# Fitting an antibody to a RelE/ParE family toxin

This site on a type II toxin-antitoxin system RelE/ParE family toxin from Actinomycetes posed a mixed chemical problem. Charged helical residues lay beside hydrophobic ones, so a binder had to cover a greasy surface while replacing the water it stripped from nearby charges.

Target sequence: MSDTWRWEYDPDEAHVVAGLPSHLIGEVERIASELVDLATMGVDVTDLGKGPHPGVPGGLRRLGIGGDGWLYFLAMPRLRLIVITRVIPPYEDL

Starting antibody Fv: VH: QVQLVQSGAEVKKPGASVKVSCKAFGYTFTLYLIHWVRQAPGQGLEWVGWILTHSGLINYAQKFQGRVTMTRDTSISTAYMELSRLRSDDTAVYYCARHPVGSRYLDIWGQGTMVTVSS VL: DIQMTQSPSSVSASVGDRVTIACRASESVSNNLNWYQQRPGKAPQLLIYVASNLESGVPSRFSGSGSGTDFTLTINSLQPEDFATYYCQQNANLRVTFGGGTKLEIK

This is the structural model for those sequences.
Amino acid sequence: MSDTWRWEYDPDEAHVVAGLPSHLIGEVERIASELVDLATMGVDVTDLGKGPHPGVPGGLRRLGIGGDGWLYFLAMPRLRLIVITRVIPPYEDL
Amino acid sequence: QVQLVQSGAEVKKPGASVKVSCKAFGYTFTLYLIHWVRQAPGQGLEWVGWILTHSGLINYAQKFQGRVTMTRDTSISTAYMELSRLRSDDTAVYYCARHPVGSRYLDIWGQGTMVTVSS
Amino acid sequence: DIQMTQSPSSVSASVGDRVTIACRASESVSNNLNWYQQRPGKAPQLLIYVASNLESGVPSRFSGSGSGTDFTLTINSLQPEDFATYYCQQNANLRVTFGGGTKLEIK
């Protein structure tokens, strides 16, 4: 019916973002939403950001957040799903 | 040191095409989208489209669909916008601007390229 | 596409004044609303992102507020360098639209 993607926290919101400032959680969710939008438009999101092996698509990938923080995600194209698995906050939010 | 540097001013006749370049310095080109935005003399900002520099995927404003082509060359960190079948109302300053994946905003803009279309 | 309506189209004000500029979206953009400042003859510069966050180097006399469809840029205690044109811009759906702009002129 729809090629629409979605995102969620894995295993859940509390495990991934508990204790982070609300502005950082907002940025996580904005990034997740943009990844969904790009994927829905046909971008290969398994190749975005930095992966575990240079130049190799797939696997757990990361994007910068807040300058020196990291957001980790996994894309599952068969499920049309992006999961956010970990956030390493930038120094200004520690 | 982070900057976008655009090609020089162009004067064209109606019906011609123009290709504007936007070279990136000081950052990893493939982690960003490049948007093209134009501004006719005395007028507001008008979005033309974007290119995701990693994959080459494009998204054009409906008004320009069929007349605009956006490309990039990752080996020289350069984005391009080509506009065909030019009309006098295409006279504008054309800006490139970068968009970090995830940010939904345009943080660094090029200096602009004036394109004049006149008989 | 989401239409952005910006008002007023121009405003005359004096140094030291407080100015408020409004931006309205034709449908909810959540907080995906940014503000740009454009000085005469220059490229636009990011001023405020995500409705209310100041870009690095932007003075604290600038503030943004709002969510959904109605947004506001406020400049407290205008300075000579603030006389410029201001644009709101939405990117809720990766199909960008700008407001028509507000030209801020010295009275």

HC and LC mark the antibody's heavy and light chains, each numbered sequentially. Every structure and outcome here reflects a prediction of the interface, not a laboratory result.

At the start, CDR-H3 faced target R30, S33, E34 and D37, while CDR-H2 covered target M41, V43 and D47. The light chain reached target R30, E34 and L38.

## 1. HC V101P + LC V50N

When HC V101P + LC V50N was modeled, the complex was greatly destabilized. HC V101 had grazed target E34 and L38, and LC V50 had rested against target R30. The mutant had no reliable pose. Proline may have distorted CDR-H3, or asparagine may have spoiled a nonpolar contact. The starting design remained the running best.

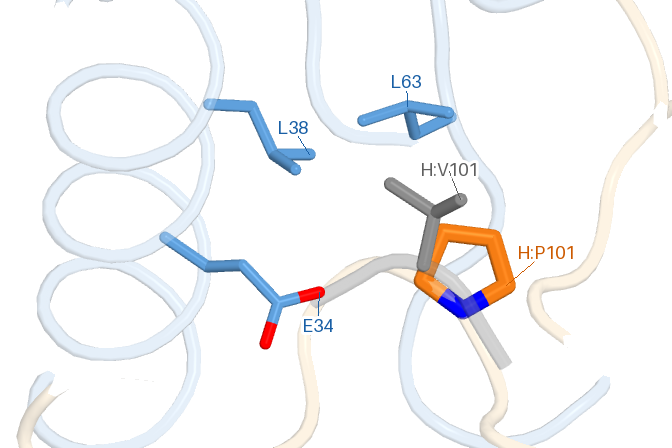
HC V101P is overlaid on the earlier pose, with the old side chain gray, the new one orange, and target E34, L38 and L63 blue. Throughout, dashed lines are the polar contacts of just the one model drawn; the text follows the consensus of the predictions, so the two can differ.

## 2. HC L33V + HC L52K

HC L33V + HC L52K seemed highly unfavorable to predicted binding. HC L33 in CDR-H1 had brushed target E34, and HC L52 in CDR-H2 had leaned on target V43. The mutant could not be placed with confidence, plausibly because lysine brought a charge onto a hydrophobic surface, though the shorter valine may have contributed.

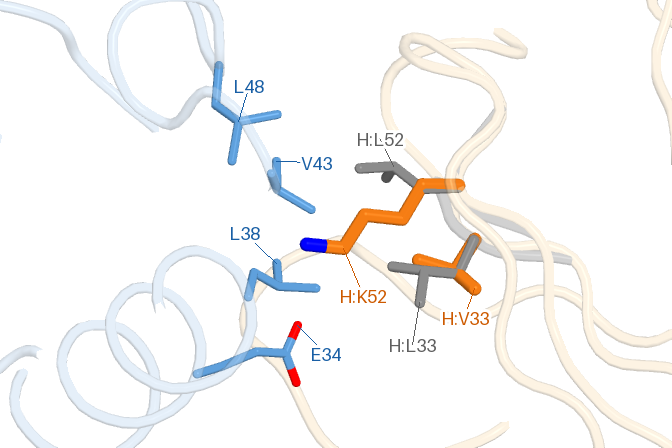
HC L33V + HC L52K is overlaid on the earlier pose near target E34, L38, V43 and L48.

## 3. HC W50F + HC R104K

With HC W50F + HC R104K applied, computed binding went down. Phenylalanine still met target M41. Lysine stayed against target E34 but lost arginine's hydrogen bond to target S33 and salt bridge with target D37. HC S103 also lost its backbone bond to target R30, while HC L57 gained contact with target G42. A single amine probably could not serve as many partners as arginine's broad guanidinium group, although neither mutation was tested alone.

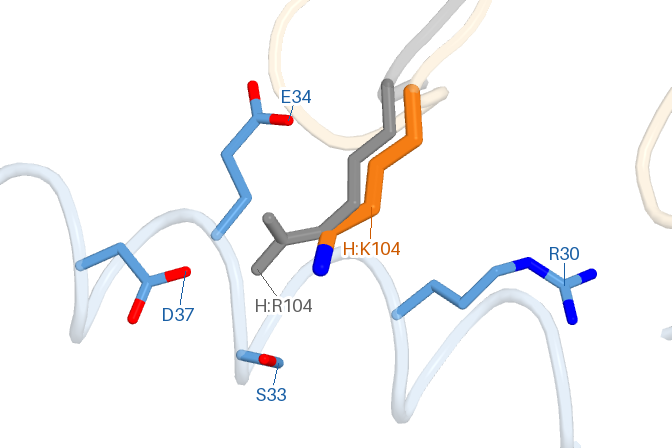
HC R104K is shown with target R30, S33, E34 and D37.

## 4. HC P100I + LC N32Y

In a word, the prediction for HC P100I + LC N32Y was better. In CDR-L1, asparagine had hydrogen-bonded to target R30, whereas tyrosine lay against that residue and bonded to target S33. HC I100, like the proline, only skimmed target E34.

HC R104 added packing with target R30 and a salt bridge with target E34, and LC L94 reached target M41. Tyrosine's ring and hydroxyl may have suited the helix, or removing proline may have let CDR-H3 settle. Both mutations entered the running best.

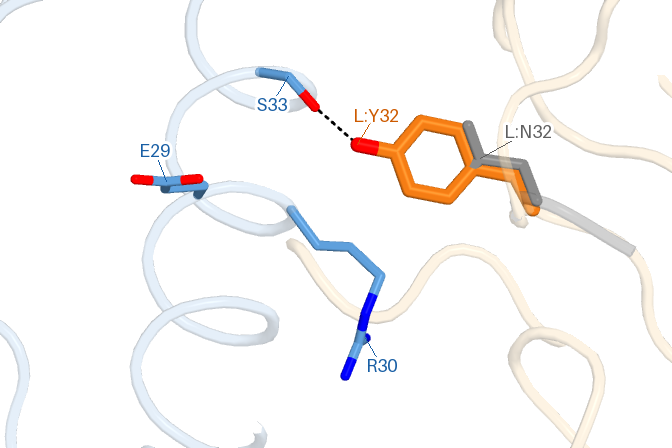
LC N32Y is shown with target E29, R30 and S33.

## 5. HC W50Y

The HC W50Y change severely hurt predicted binding. This CDR-H2 tryptophan had covered target L38 and M41, and tyrosine gave no dependable pose. Since phenylalanine had kept the M41 contact in mutant 3, a smaller ring seemed an incomplete explanation. The hydroxyl may also have been unwelcome on this nonpolar patch.

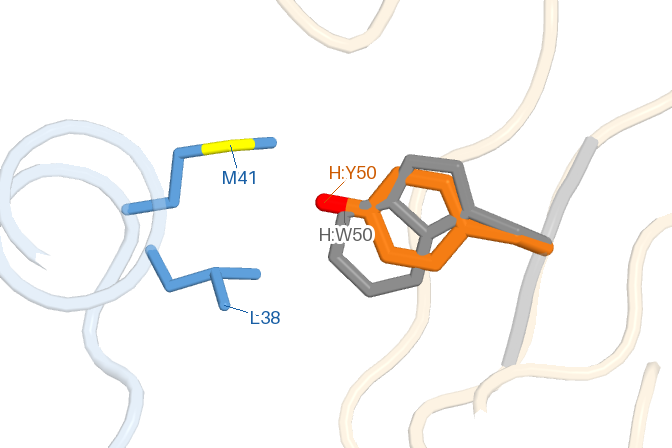
HC W50Y is overlaid on the earlier pose beside target L38 and M41.

## 6. HC H54D + HC H99R

When HC H54D + HC H99R was modeled, the complex became far less stable, and its arrangement was uncertain. HC H54 had hydrogen-bonded to target D47, and HC H99 to target E34. Aspartate may have repelled D47, while arginine, despite complementing E34's charge, may have been too long for the space.

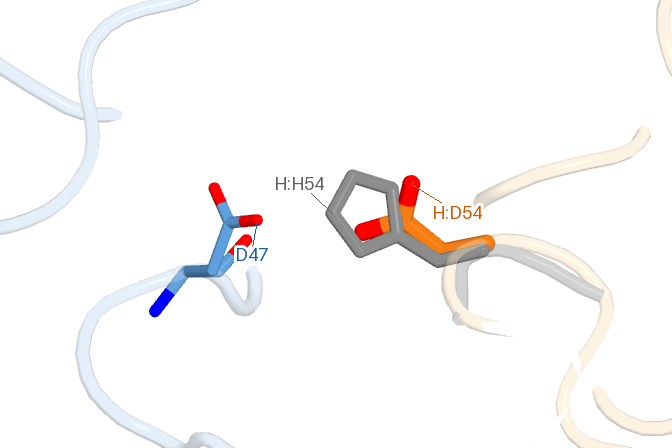
HC H54D is overlaid on the earlier pose beside target D47.

## 7. HC G102M + LC N91K

Placed in the running best, HC G102M + LC N91K appeared very unfavorable to modeled binding. HC G102 had bonded to target E34 through its backbone, while LC N91 had made no consistent target contact. No trustworthy pose emerged. Methionine may have crowded the loop's approach to the helix, or lysine may have disturbed CDR-L3.

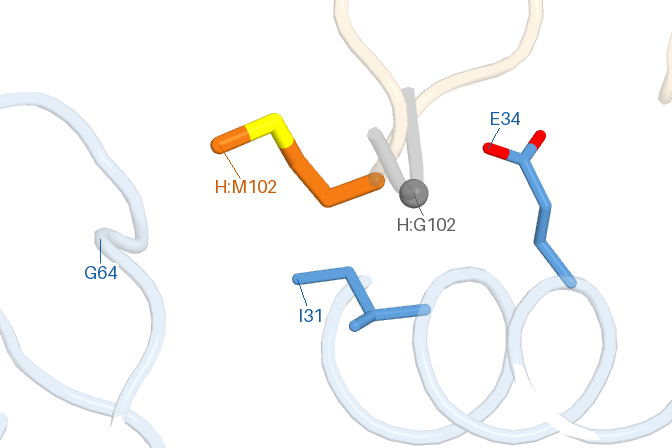
HC G102M is overlaid on the earlier pose near target I31, E34 and G64.

## 8. HC I100N + LC L94V

Once HC I100N + LC L94V was applied, expected binding fell steeply, leaving no clear pose. HC I100 had only brushed target E34, but LC L94 in CDR-L3 had spanned target E34, D37, L38 and M41. Valine may have been too short for that span, and the polar asparagine may have unsettled CDR-H3.

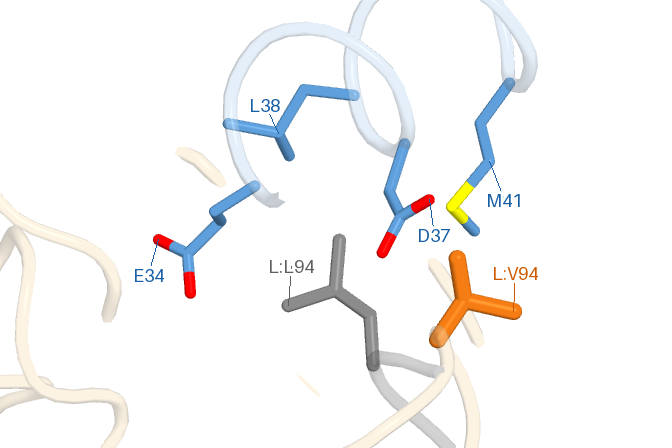
LC L94V is overlaid on the earlier pose beside target E34, D37, L38 and M41.

## 9. HC H54N + HC V101I

Summed up in a word, HC H54N + HC V101I was predicted to be better. Histidine had packed against and bonded to target D47, whereas asparagine bonded to its backbone. Isoleucine kept valine's light contacts with target E34, L35, L38 and L48 and just reached target L63.

HC L31 gained contact with target G49, while HC R104 lost a bond to the backbone of target S33. A fuller hydrophobic fit or a better-placed hydrogen bond could explain the gain. Both mutations were carried forward.

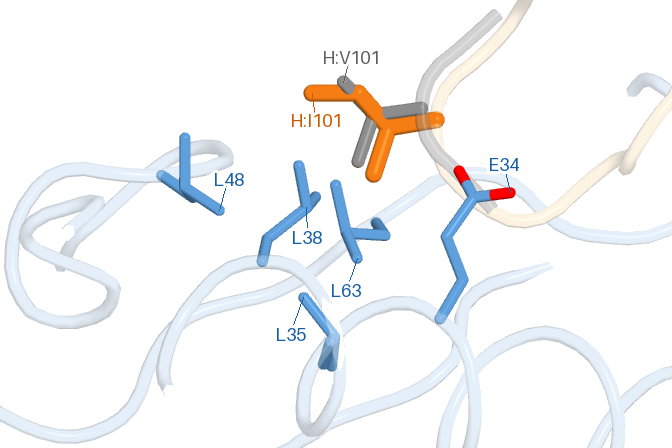
HC V101I is shown among target E34, L35, L38, L48 and L63.

## 10. HC R104N + LC Y32Q

The HC R104N + LC Y32Q change badly hurt computed binding. Both original residues had packed against target R30 and bonded to target S33, and the arginine had formed salt bridges with target E34 and D37. The mutant had no convincing placement, probably because neutral amides replaced neither the charge nor the aromatic surface.

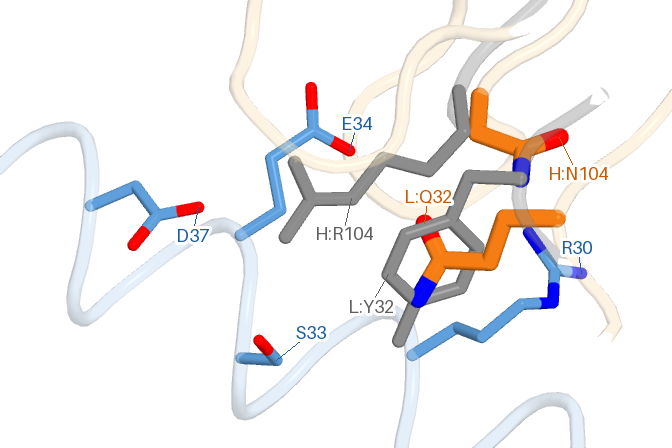
HC R104N + LC Y32Q is shown with target R30, S33, E34 and D37.

## 11. HC I101D + HC G102A

When HC I101D + HC G102A was modeled, the complex was strongly destabilized and lacked a reliable geometry. Aspartate put a charge where isoleucine had approached target E34 and a cluster of leucines, inviting repulsion and costly loss of water. Alanine's methyl group may also have obstructed the backbone bond that glycine had made with E34.

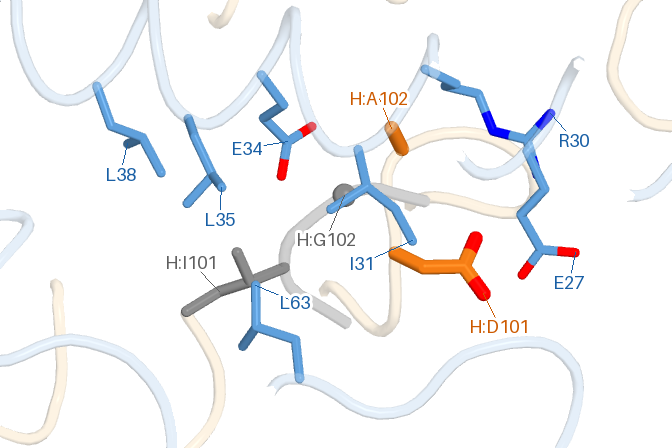
HC I101D + HC G102A is overlaid on the earlier pose near target I31, E34, L35, L38 and L63.

## 12. HC L33K + HC L57M

HC L33K + HC L57M seemed deeply unfavorable to predicted binding. HC L33 had made glancing contact with target E34, and HC L57 had rested on target V43. The mutant's pose was unresolved, and those modest contacts did not explain so large a loss. HC L33 may have supported the neighboring loops, which would also fit mutant 2.

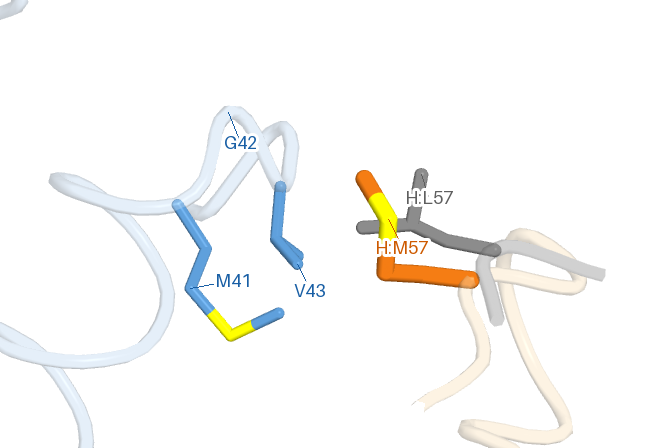
HC L57M is shown with target M41, G42 and V43.

## 13. HC N59Y + LC Y32W

With HC N59Y + LC Y32W in place, modeled binding declined. HC Y59 met target M41, as asparagine had. LC W32 lay against target R30 and S33 but lacked tyrosine's hydrogen bond to S33. That missing bond was a plausible cause, though the bulkier HC residue could have shared the blame.

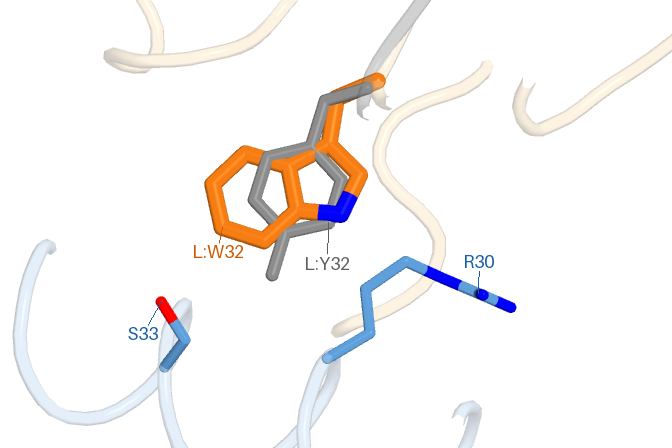
LC Y32W is shown with target R30 and S33.

## 14. HC Y32D

The one-word prediction for HC Y32D was better. Neither tyrosine nor aspartate at this CDR-H1 position touched the target consistently, so direct contacts did not explain the result. HC N54 did gain packing against target L48, suggesting an indirect adjustment of the loops. The mutation joined the running best.

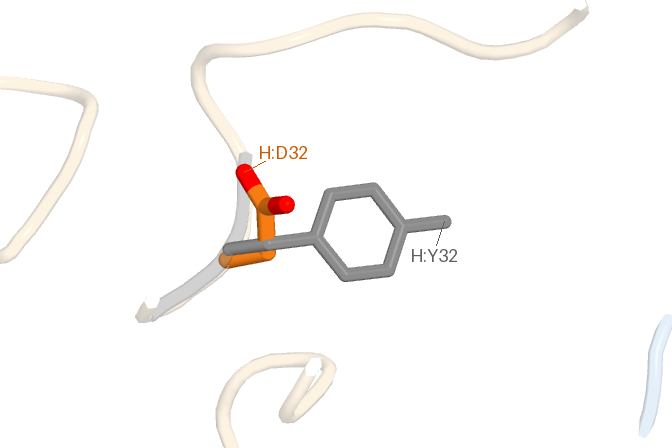
HC Y32D is shown with no target residue close enough to draw.

## 15. HC L52M

The HC L52M change hurt predicted binding. Methionine kept leucine's contacts with target V43 and L48 and added target L38, so touching more residues did not ensure a better fit. Its flexible chain may have cost more to hold still than compact, branched leucine. The running best kept HC L52.

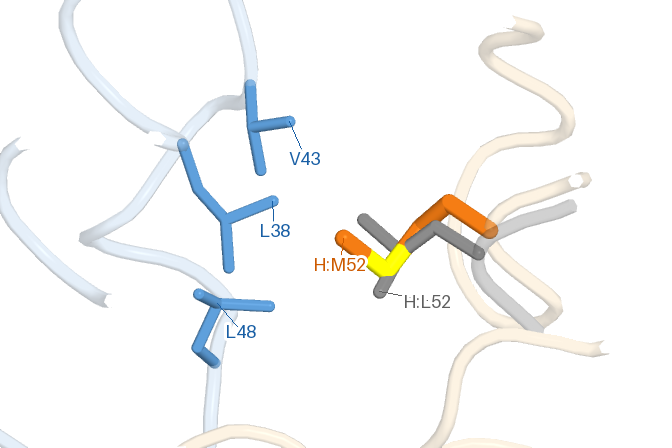
HC L52M is shown with target L38, V43 and L48.

## The final design

Mutant 14 was the best overall, carrying HC Y32D + HC H54N + HC P100I + HC V101I + LC N32Y. Its predicted binding was far better than the start's, and its interface was modeled with confidence.

Final sequence: VH: QVQLVQSGAEVKKPGASVKVSCKAFGYTFTLDLIHWVRQAPGQGLEWVGWILTNSGLINYAQKFQGRVTMTRDTSISTAYMELSRLRSDDTAVYYCARHIIGSRYLDIWGQGTMVTVSS VL: DIQMTQSPSSVSASVGDRVTIACRASESVSNYLNWYQQRPGKAPQLLIYVASNLESGVPSRFSGSGSGTDFTLTINSLQPEDFATYYCQQNANLRVTFGGGTKLEIK

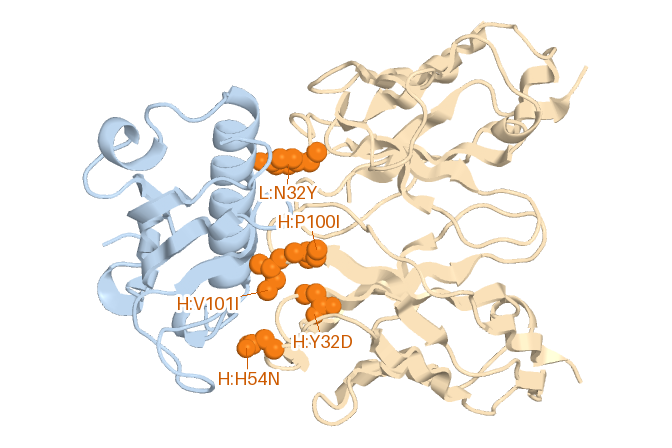
The final complex is shown with the target pale blue, the binder pale orange, and side chains that differ from the start as orange spheres.

## What this target wanted from a binder

Along the polar stretch of the helix, the predictions favored HC R104, whose guanidinium served target S33, E34 and D37, and LC Y32, which offered a ring to target R30 and a hydrogen bond to S33. They also favored keeping HC H99 and the tiny HC G102 bonded to target E34, and LC V50 against R30.

On the hydrophobic side, they favored tryptophan at HC 50 and leucine at LC 94 over target L38 and M41, leucine at HC 52 against target V43 and L48, and isoleucine at HC 101 toward target L63. Around these sat a neutral hydrogen-bonding asparagine at HC 54, isoleucine at HC 100, leucines at HC 33 and 57, and aspartate at HC 32. Only HC positions 32, 50 and 52 were tested alone, so the other preferences were inferred from paired mutations.

The predictions argued against placing charges or hydroxyls on the hydrophobic patch, setting acids beside target E34 or D47, adding a side chain at HC 102, and shortening HC R104 or LC L94.